# Side chains at a nanobody interface with a TetR domain

The target was a bacterial protein, the transcriptional regulator TetR C-terminal Firmicutes type domain-containing protein.

Target sequence: MIEQFRNQELAQLHSRMNYDDILKFFAGMIEFMIREKILKKGNPELMAAQLALPVTAWINLCDREPSREEEAMGLIEKHVKQFFEIYKR

Starting nanobody binder, numbered sequentially rather than by an antibody scheme: QVQLVESGGGSVQAGGSLRLSCVASGDTFLAFGLGWFRQAPGKEREGVAALDALRNATYYADSVKGRFTVSLDNAKNTVYLQMNSLKPEDTALYYCAAGLIILRSRFRAKRYKYWGQGTQVTVSA

Backbone model:
């Protein structure tokens, strides 16, 4: 019972989006890619938001409407591809 | 190109433990869906464990829940599968897999673009 309660709390924490961590991860990755001349120069934090926030929105859509999983997956894939085409140096 | 290489397989007696490792290498790629699958002789491949690196969430097949733990070490670019309280029915070839993202169909193979060659786990009675 005690372990079940603690596992339920951890599952809730694990299932929630941590937007600060997500944005920080993408900004660091983008900053590295700019330094290595893989991506065009720009504001890494803004580019991270442009890349990651639509992805999180489509993940949330799939969570609320499971029947739209294939639609969400397709949009995420196309978005990520287009982002790198626009910003590639 | 992305390569996944599993290691850590082997033979153990029932009740024992093993830790599988999966190392990713190659070109830069986005892969936030990480999974472990297994295939026993004469059976279809099945999902065992999955990790959503964006949501920091883990998922397990009912047959391994409570015994297996999937984790990620970003510093080593390595995914682990800790397998405790092993049973003979866990005997299988274990595969590491990676995809852009996993949503609700986290144990469907088509969500995973990259696959390792597999590492054999054999559990004797």
């Amino acid at each position: 019972m005690i372990e079940q309660f603690r596992n339920q709390e951890l599952a809730q924490l694990h299932s929630r989006m941590n937007y600060d961590d997500i944005l920080k991860f993408f900004a660091g990755m983008i900053e590295f890619m700019i330094r290595e001349k893989i991506l065009k120069k720009g504001n890494p934090e803004l580019m991270a938001a442009q890349l990651a926030l639509p992805v999180t929105a489509w993940i949330n859509l799939c969570d609320r409407e499971p029947s739209r999983e294939e639609e969400a997956m397709g949009l995420i894939e196309k978005h990520v591809k287009q982002f790198f085409e626009i910003y590639k140096r | 190109q992305v390569q996944l290489v599993e290691s850590g397989g082997g033979s153990v007696q029932a009740g024992g433990s093993l830790r599988l490792s999966c190392v990713a290498s190659g070109d830069t790629f986005l892969a936030f869906g990480l999974g472990w699958f297994r295939q026993a002789p004469g059976k279809e491949r099945e999902g065992v464990a999955a990790l959503d690196a964006l949501r920091n969430a883990t998922y397990y097949a009912d047959s391994v829940k409570g015994r297996f733990t999937v984790s990620l070490d970003n510093a080593k670019n390595t995914v682990y599968l800790q397998m405790n309280s092993l049973k003979p029915e866990d005997t299988a070839l274990y595969y590491c897999a990676a995809g852009l993202i996993i949503l609700r169909s986290r144990f469907r193979a088509k969500r995973y673009k990259y696959w390792g060659q597999g590492t054999q786990v054999t559990v004797s009675a």

All structures and outcomes here were predicted by computation, and none was measured in an experiment.

## The acidic patch and its surroundings

Trial 1, R111A in the binder's CDR3, ranked lower than the starting design, which remained the reference. Arg111 had formed salt bridges with target Glu69 and Glu70 and lain against Met73. Alanine made no lasting contact and the pose shifted, so the arginine may have helped position this particular design.

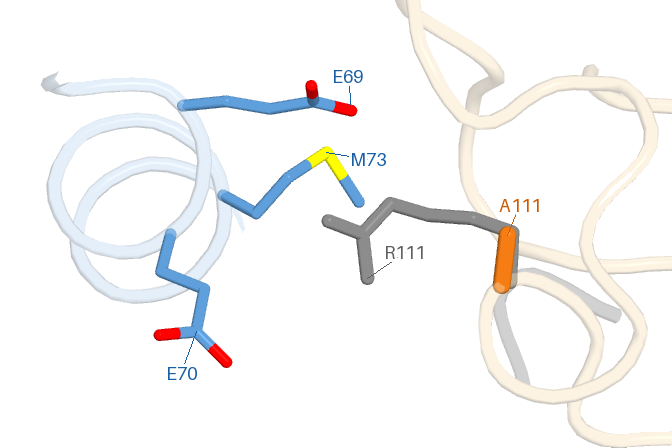
R111A near target Glu69, Glu70 and Met73, with the old side chain gray, the new one orange and target residues blue. These views use one predicted model apiece and draw its polar contacts as dashes; only those that persist from model to model count as bonds in the text.

Trial 2 paired L54R in CDR2 with R111I and came out behind in the prediction. Arg54 kept leucine's contact with target Phe26 but lost Ile22, while Ile111 retained Met73 without the salt bridges. Placing charge on a nonpolar surface and removing it from an acidic one could both have contributed.

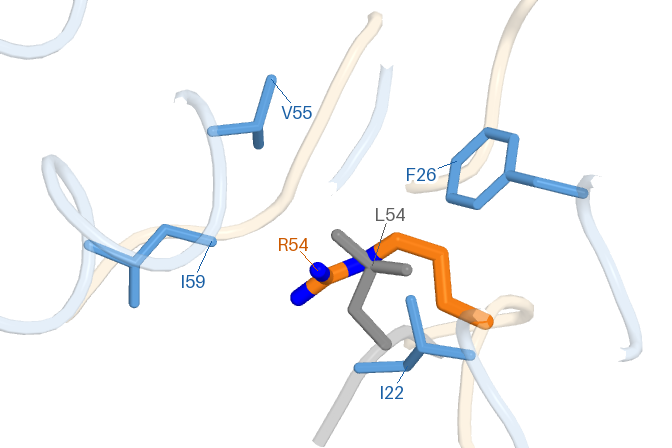
L54R beside target Ile22, Phe26, Val55 and Ile59.

Trial 3 combined F32V, I101Y, R104F and S105R, and ranked far lower. The original residues had touched target Phe25 and Phe26 from CDR1, and a surface including Ile59, Cys62, Glu69 and Met73 from CDR3. No reliable pose emerged, leaving the cause unresolved.

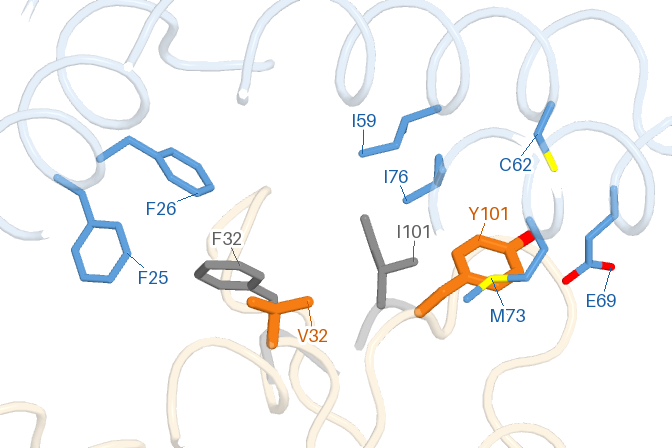
I101Y and F32V laid onto the earlier pose, near target Phe25, Phe26, Ile59 and Met73.

With S105Y and R108I, trial 4 ranked lower. Binder Ser105 had hydrogen-bonded to target Glu69, whereas tyrosine merely rested against it. Isoleucine lost Arg108's marginal contact with Glu70, and the pose moved. The missing hydrogen bonds were a plausible cause, though not an isolated one.

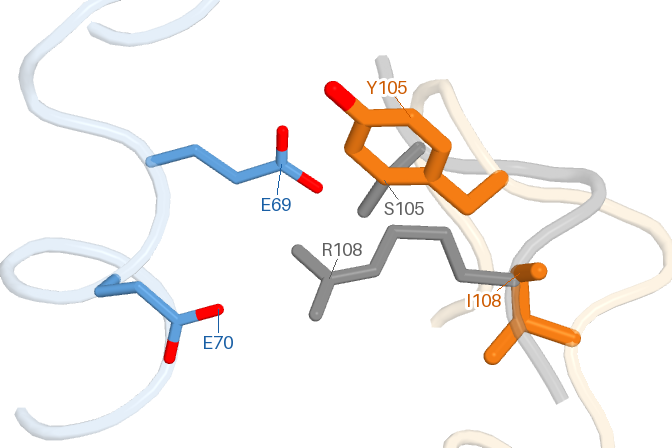
S105Y and R108I near target Glu69 and Glu70.

## The hydrophobic face and its edges

In trial 5, L54F came out ahead in the prediction and became the reference. Leucine had reached target Ile22 and Phe26; phenylalanine kept both and added Val55, Thr56 and Ile59. The broad aromatic ring probably filled this largely nonpolar site more completely.

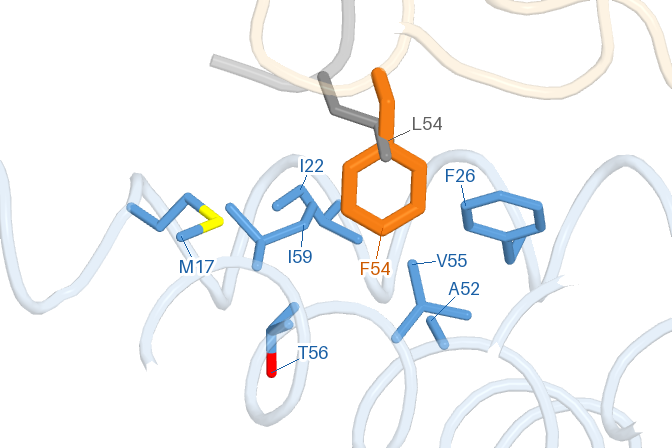
L54F among target Ile22, Phe26, Val55, Thr56 and Ile59.

L103E, in trial 6, fell far behind. Leu103 in CDR3 had nestled among target Ile59, Cys62, Glu69, Ala72, Met73 and Ile76, but glutamate held no stable contact. A carboxylate is costly to bury, and nearby Glu69 probably repelled it as well.

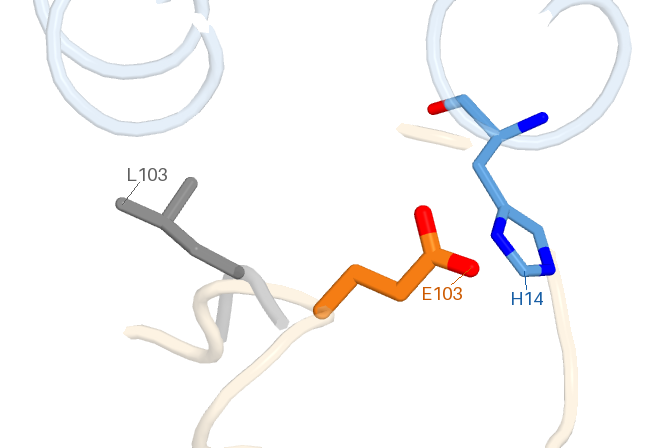
L103E with target His14, the old binder laid onto the new pose.

Trial 7 introduced L100V in CDR3, ranked higher and was carried forward. Valine touched the same target residues as leucine: Ile76, Glu77 and Val80. Elsewhere, binder Phe54 gained target Ala52, while binder Arg55 lost its salt bridge to target Asp63. The contacts offered no clear explanation for the gain.

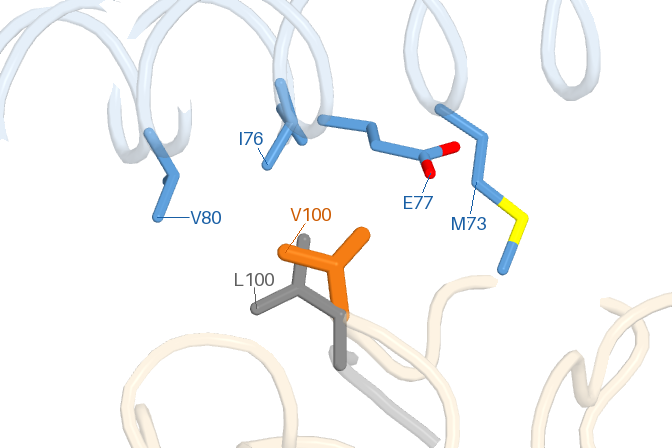
L100V beside target Ile76, Glu77 and Val80.

R111G left the ranking about level in trial 8, so the reference stood. Glycine gave up the salt bridges to target Glu69 and Glu70 and only grazed Met73. Unlike in trial 1, those bridges seemed dispensable, perhaps because the binder now carried Phe54 and Val100.

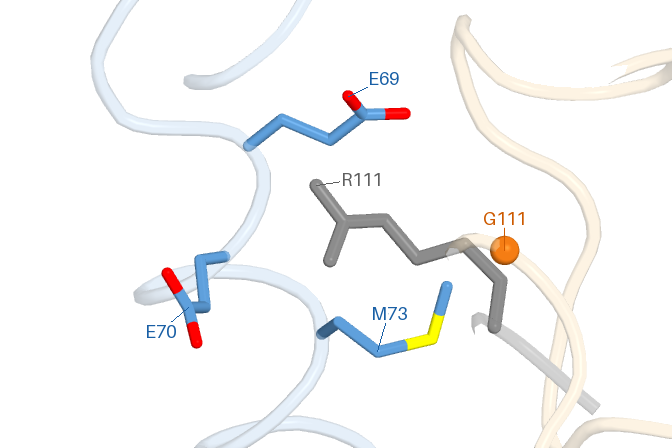
R111G near target Glu69, Glu70 and Met73.

Trial 9, R55Y in CDR2, came out far behind in the prediction. Arginine had lain along target Met17 and Ile59, and tyrosine kept only Ile59. The pose shifted, and binder Leu103 lost target Cys62, Glu69 and Ala72, suggesting that the rigid ring disturbed the seating of CDR3.

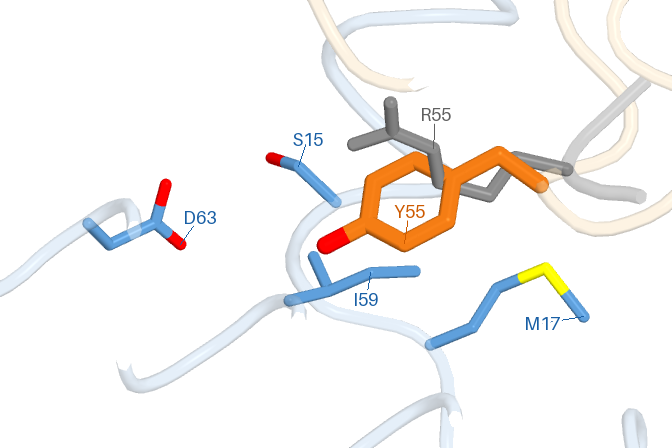
R55Y near target Ser15, Met17, Ile59 and Asp63.

## CDR1 and the CDR3 contact patch

Trial 10 brought together F29Y, F32L, A53R and R104K; it ranked higher and became the reference. In CDR1, Tyr29 added target Met33 to its Phe84 contact, while Leu32 kept Phe26 but lost Met29. Arg53, replacing an uninvolved alanine, only brushed the target. Lys104 traded arginine's packing against Cys62 and Pro66 for a salt bridge with Asp63, keeping the backbone hydrogen bond to Glu69. That charge pairing may have helped, but no substitution could be credited alone.

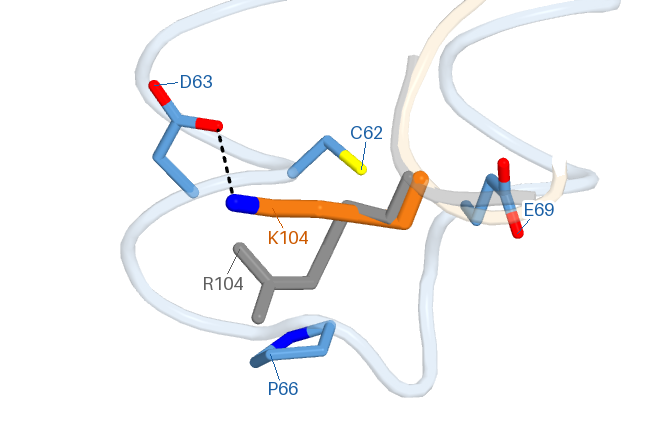
R104K among target Cys62, Asp63, Pro66 and Glu69.

For L30G with S105W, in trial 11, the ranking was far lower. Glycine lost Leu30's contact with target Lys81. Tryptophan covered target Cys62, Glu69 and Met73 and still hydrogen-bonded to Glu69, but serine's backbone bond disappeared. Binder Leu103 also lost Cys62 and Glu69, so crowding in CDR3, a looser CDR1, or both may have been responsible.

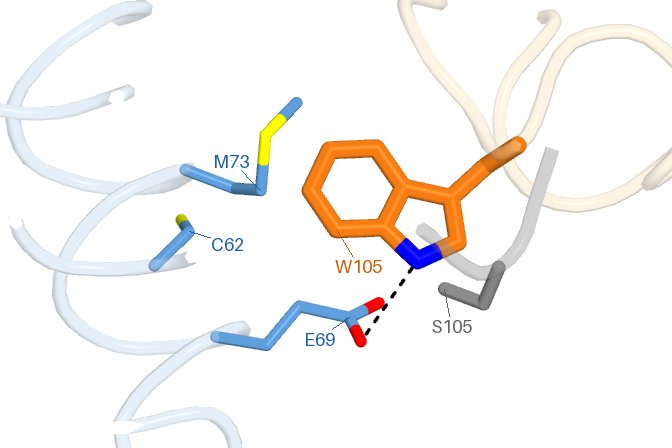
S105W against target Cys62, Glu69 and Met73.

Trial 12, L103I with R111H, came out ahead, and both were retained. Ile103 kept target Cys62 and Met73 and exchanged Glu69 for Ile59 and Ala72, a more nonpolar setting. His111 replaced arginine's salt bridge to Glu69 with packing and a hydrogen bond to Glu70, still touching Met73. Either change could have improved the fit.

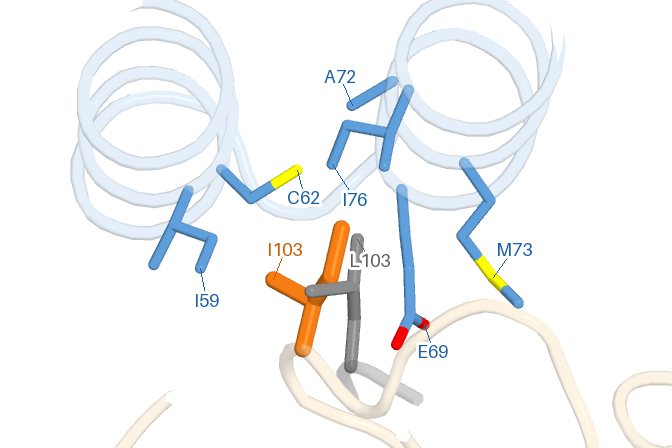
L103I among target Ile59, Cys62, Glu69, Ala72 and Met73.

## Across the helical surface

Y29V, K104Y, K110Y and H111L together ranked far lower in trial 13. Val29 lost target Phe84, Tyr110 lost the salt bridge to Glu70, and Leu111 lost the hydrogen bond there. The binder adopted a different pose, with Tyr104 leaving Asp63 and Glu69 for the site Phe54 had occupied. Removing so many polar partners may have released CDR3 from the acidic patch.

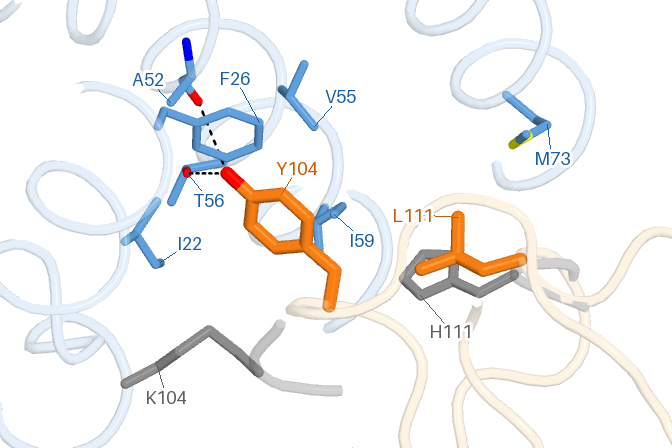
K104Y and H111L near target Ile22, Phe26, Ile59 and Met73, the old binder laid onto the new pose.

Trial 14 made the reversions Y29F and F54L and landed far behind. Phe29 kept target Phe84 and added Met29. Leu54, however, reached only Met17 and Ile22, giving up Phe26, Ala52, Val55, Thr56 and Ile59. Together with trial 5, this pointed to the missing ring as the likelier cause.

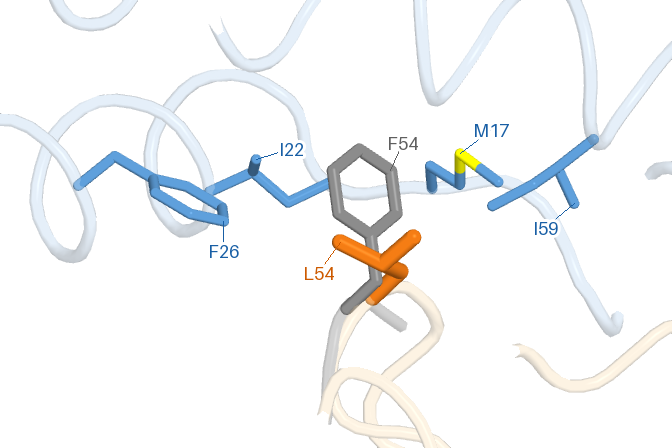
F54L near target Met17, Ile22, Phe26 and Ile59, the old binder laid onto the new pose.

In trial 15, I103T ranked far lower. Threonine hydrogen-bonded to target Glu69 and kept Met73, but lost Ile59, Cys62 and Ala72. Binder Lys104 and Ser105 also lost their backbone bonds to Glu69, and Lys104 its bridge to Asp63. A hydrophobic anchor at 103 apparently supported these neighboring polar contacts.

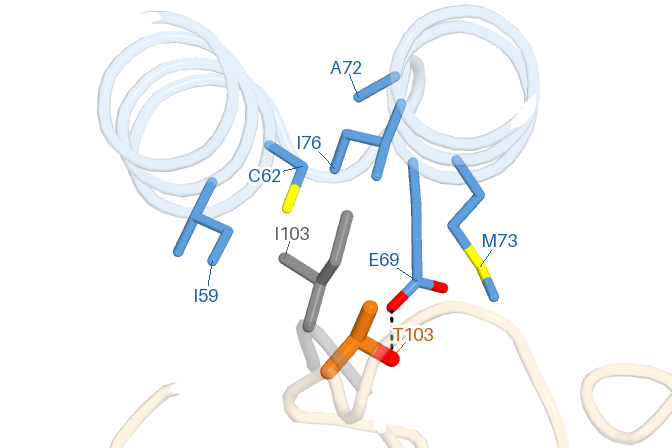
I103T among target Ile59, Cys62, Glu69, Ala72 and Met73.

Trial 16 tested R55Y on the current reference, and it came out far behind in the prediction. Tyrosine preserved arginine's contacts with target Met17 and Ile59, yet binder Ile103 lost Ile59 and Ala72, and Lys104 its backbone bond to Glu69. As in trial 9, the cost seemed to fall on CDR3.

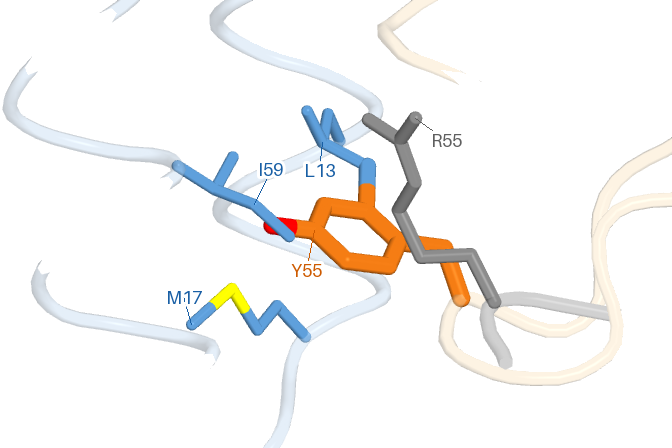
R55Y near target Leu13, Met17 and Ile59.

## The whole interface

The best design came from trial 12. It ranked far higher than the start, had a confidently predicted interface, and carried F29Y, F32L, A53R, L54F, L100V, L103I, R104K and R111H.

Final binder sequence: QVQLVESGGGSVQAGGSLRLSCVASGDTYLALGLGWFRQAPGKEREGVAALDRFRNATYYADSVKGRFTVSLDNAKNTVYLQMNSLKPEDTALYYCAAGVIIIKSRFRAKHYKYWGQGTQVTVSA

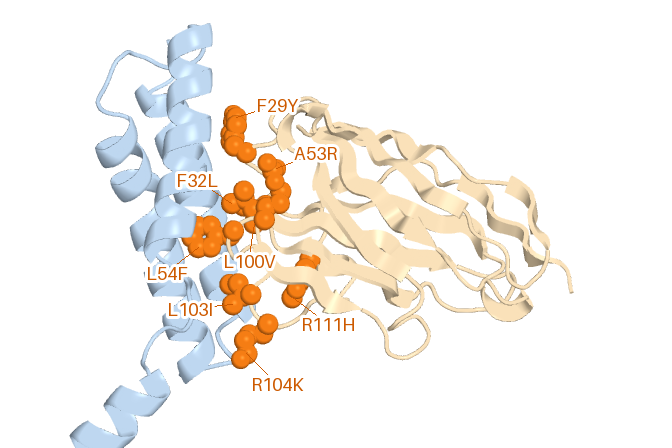
The final complex, with the target pale blue, the binder pale orange and side chains differing from the start as orange spheres.

The predictions favored two hydrophobic anchors on the binder: phenylalanine at 54, spanning target Ile22, Phe26, Ala52, Val55, Thr56 and Ile59, and a branched aliphatic residue at 103, against Ile59, Cys62, Ala72 and Met73. Around them, valine was preferred to leucine at 100, and arginine to tyrosine at 55. Binder Tyr29, Leu30, Leu32 and Ile101 extended the packing, though none was tested alone.

At the target's acidic patch, the favored design placed Lys104 by Asp63, a small hydrogen-bonding Ser105 by Glu69, and Arg108, Lys110 and His111 by Glu70. The need for arginine at 111 depended on the rest of the binder. The predictions argued most clearly against polar or acidic residues at 103 and tyrosine at 55 and, from combined substitutions only, against charge at 54 and bulk at 105.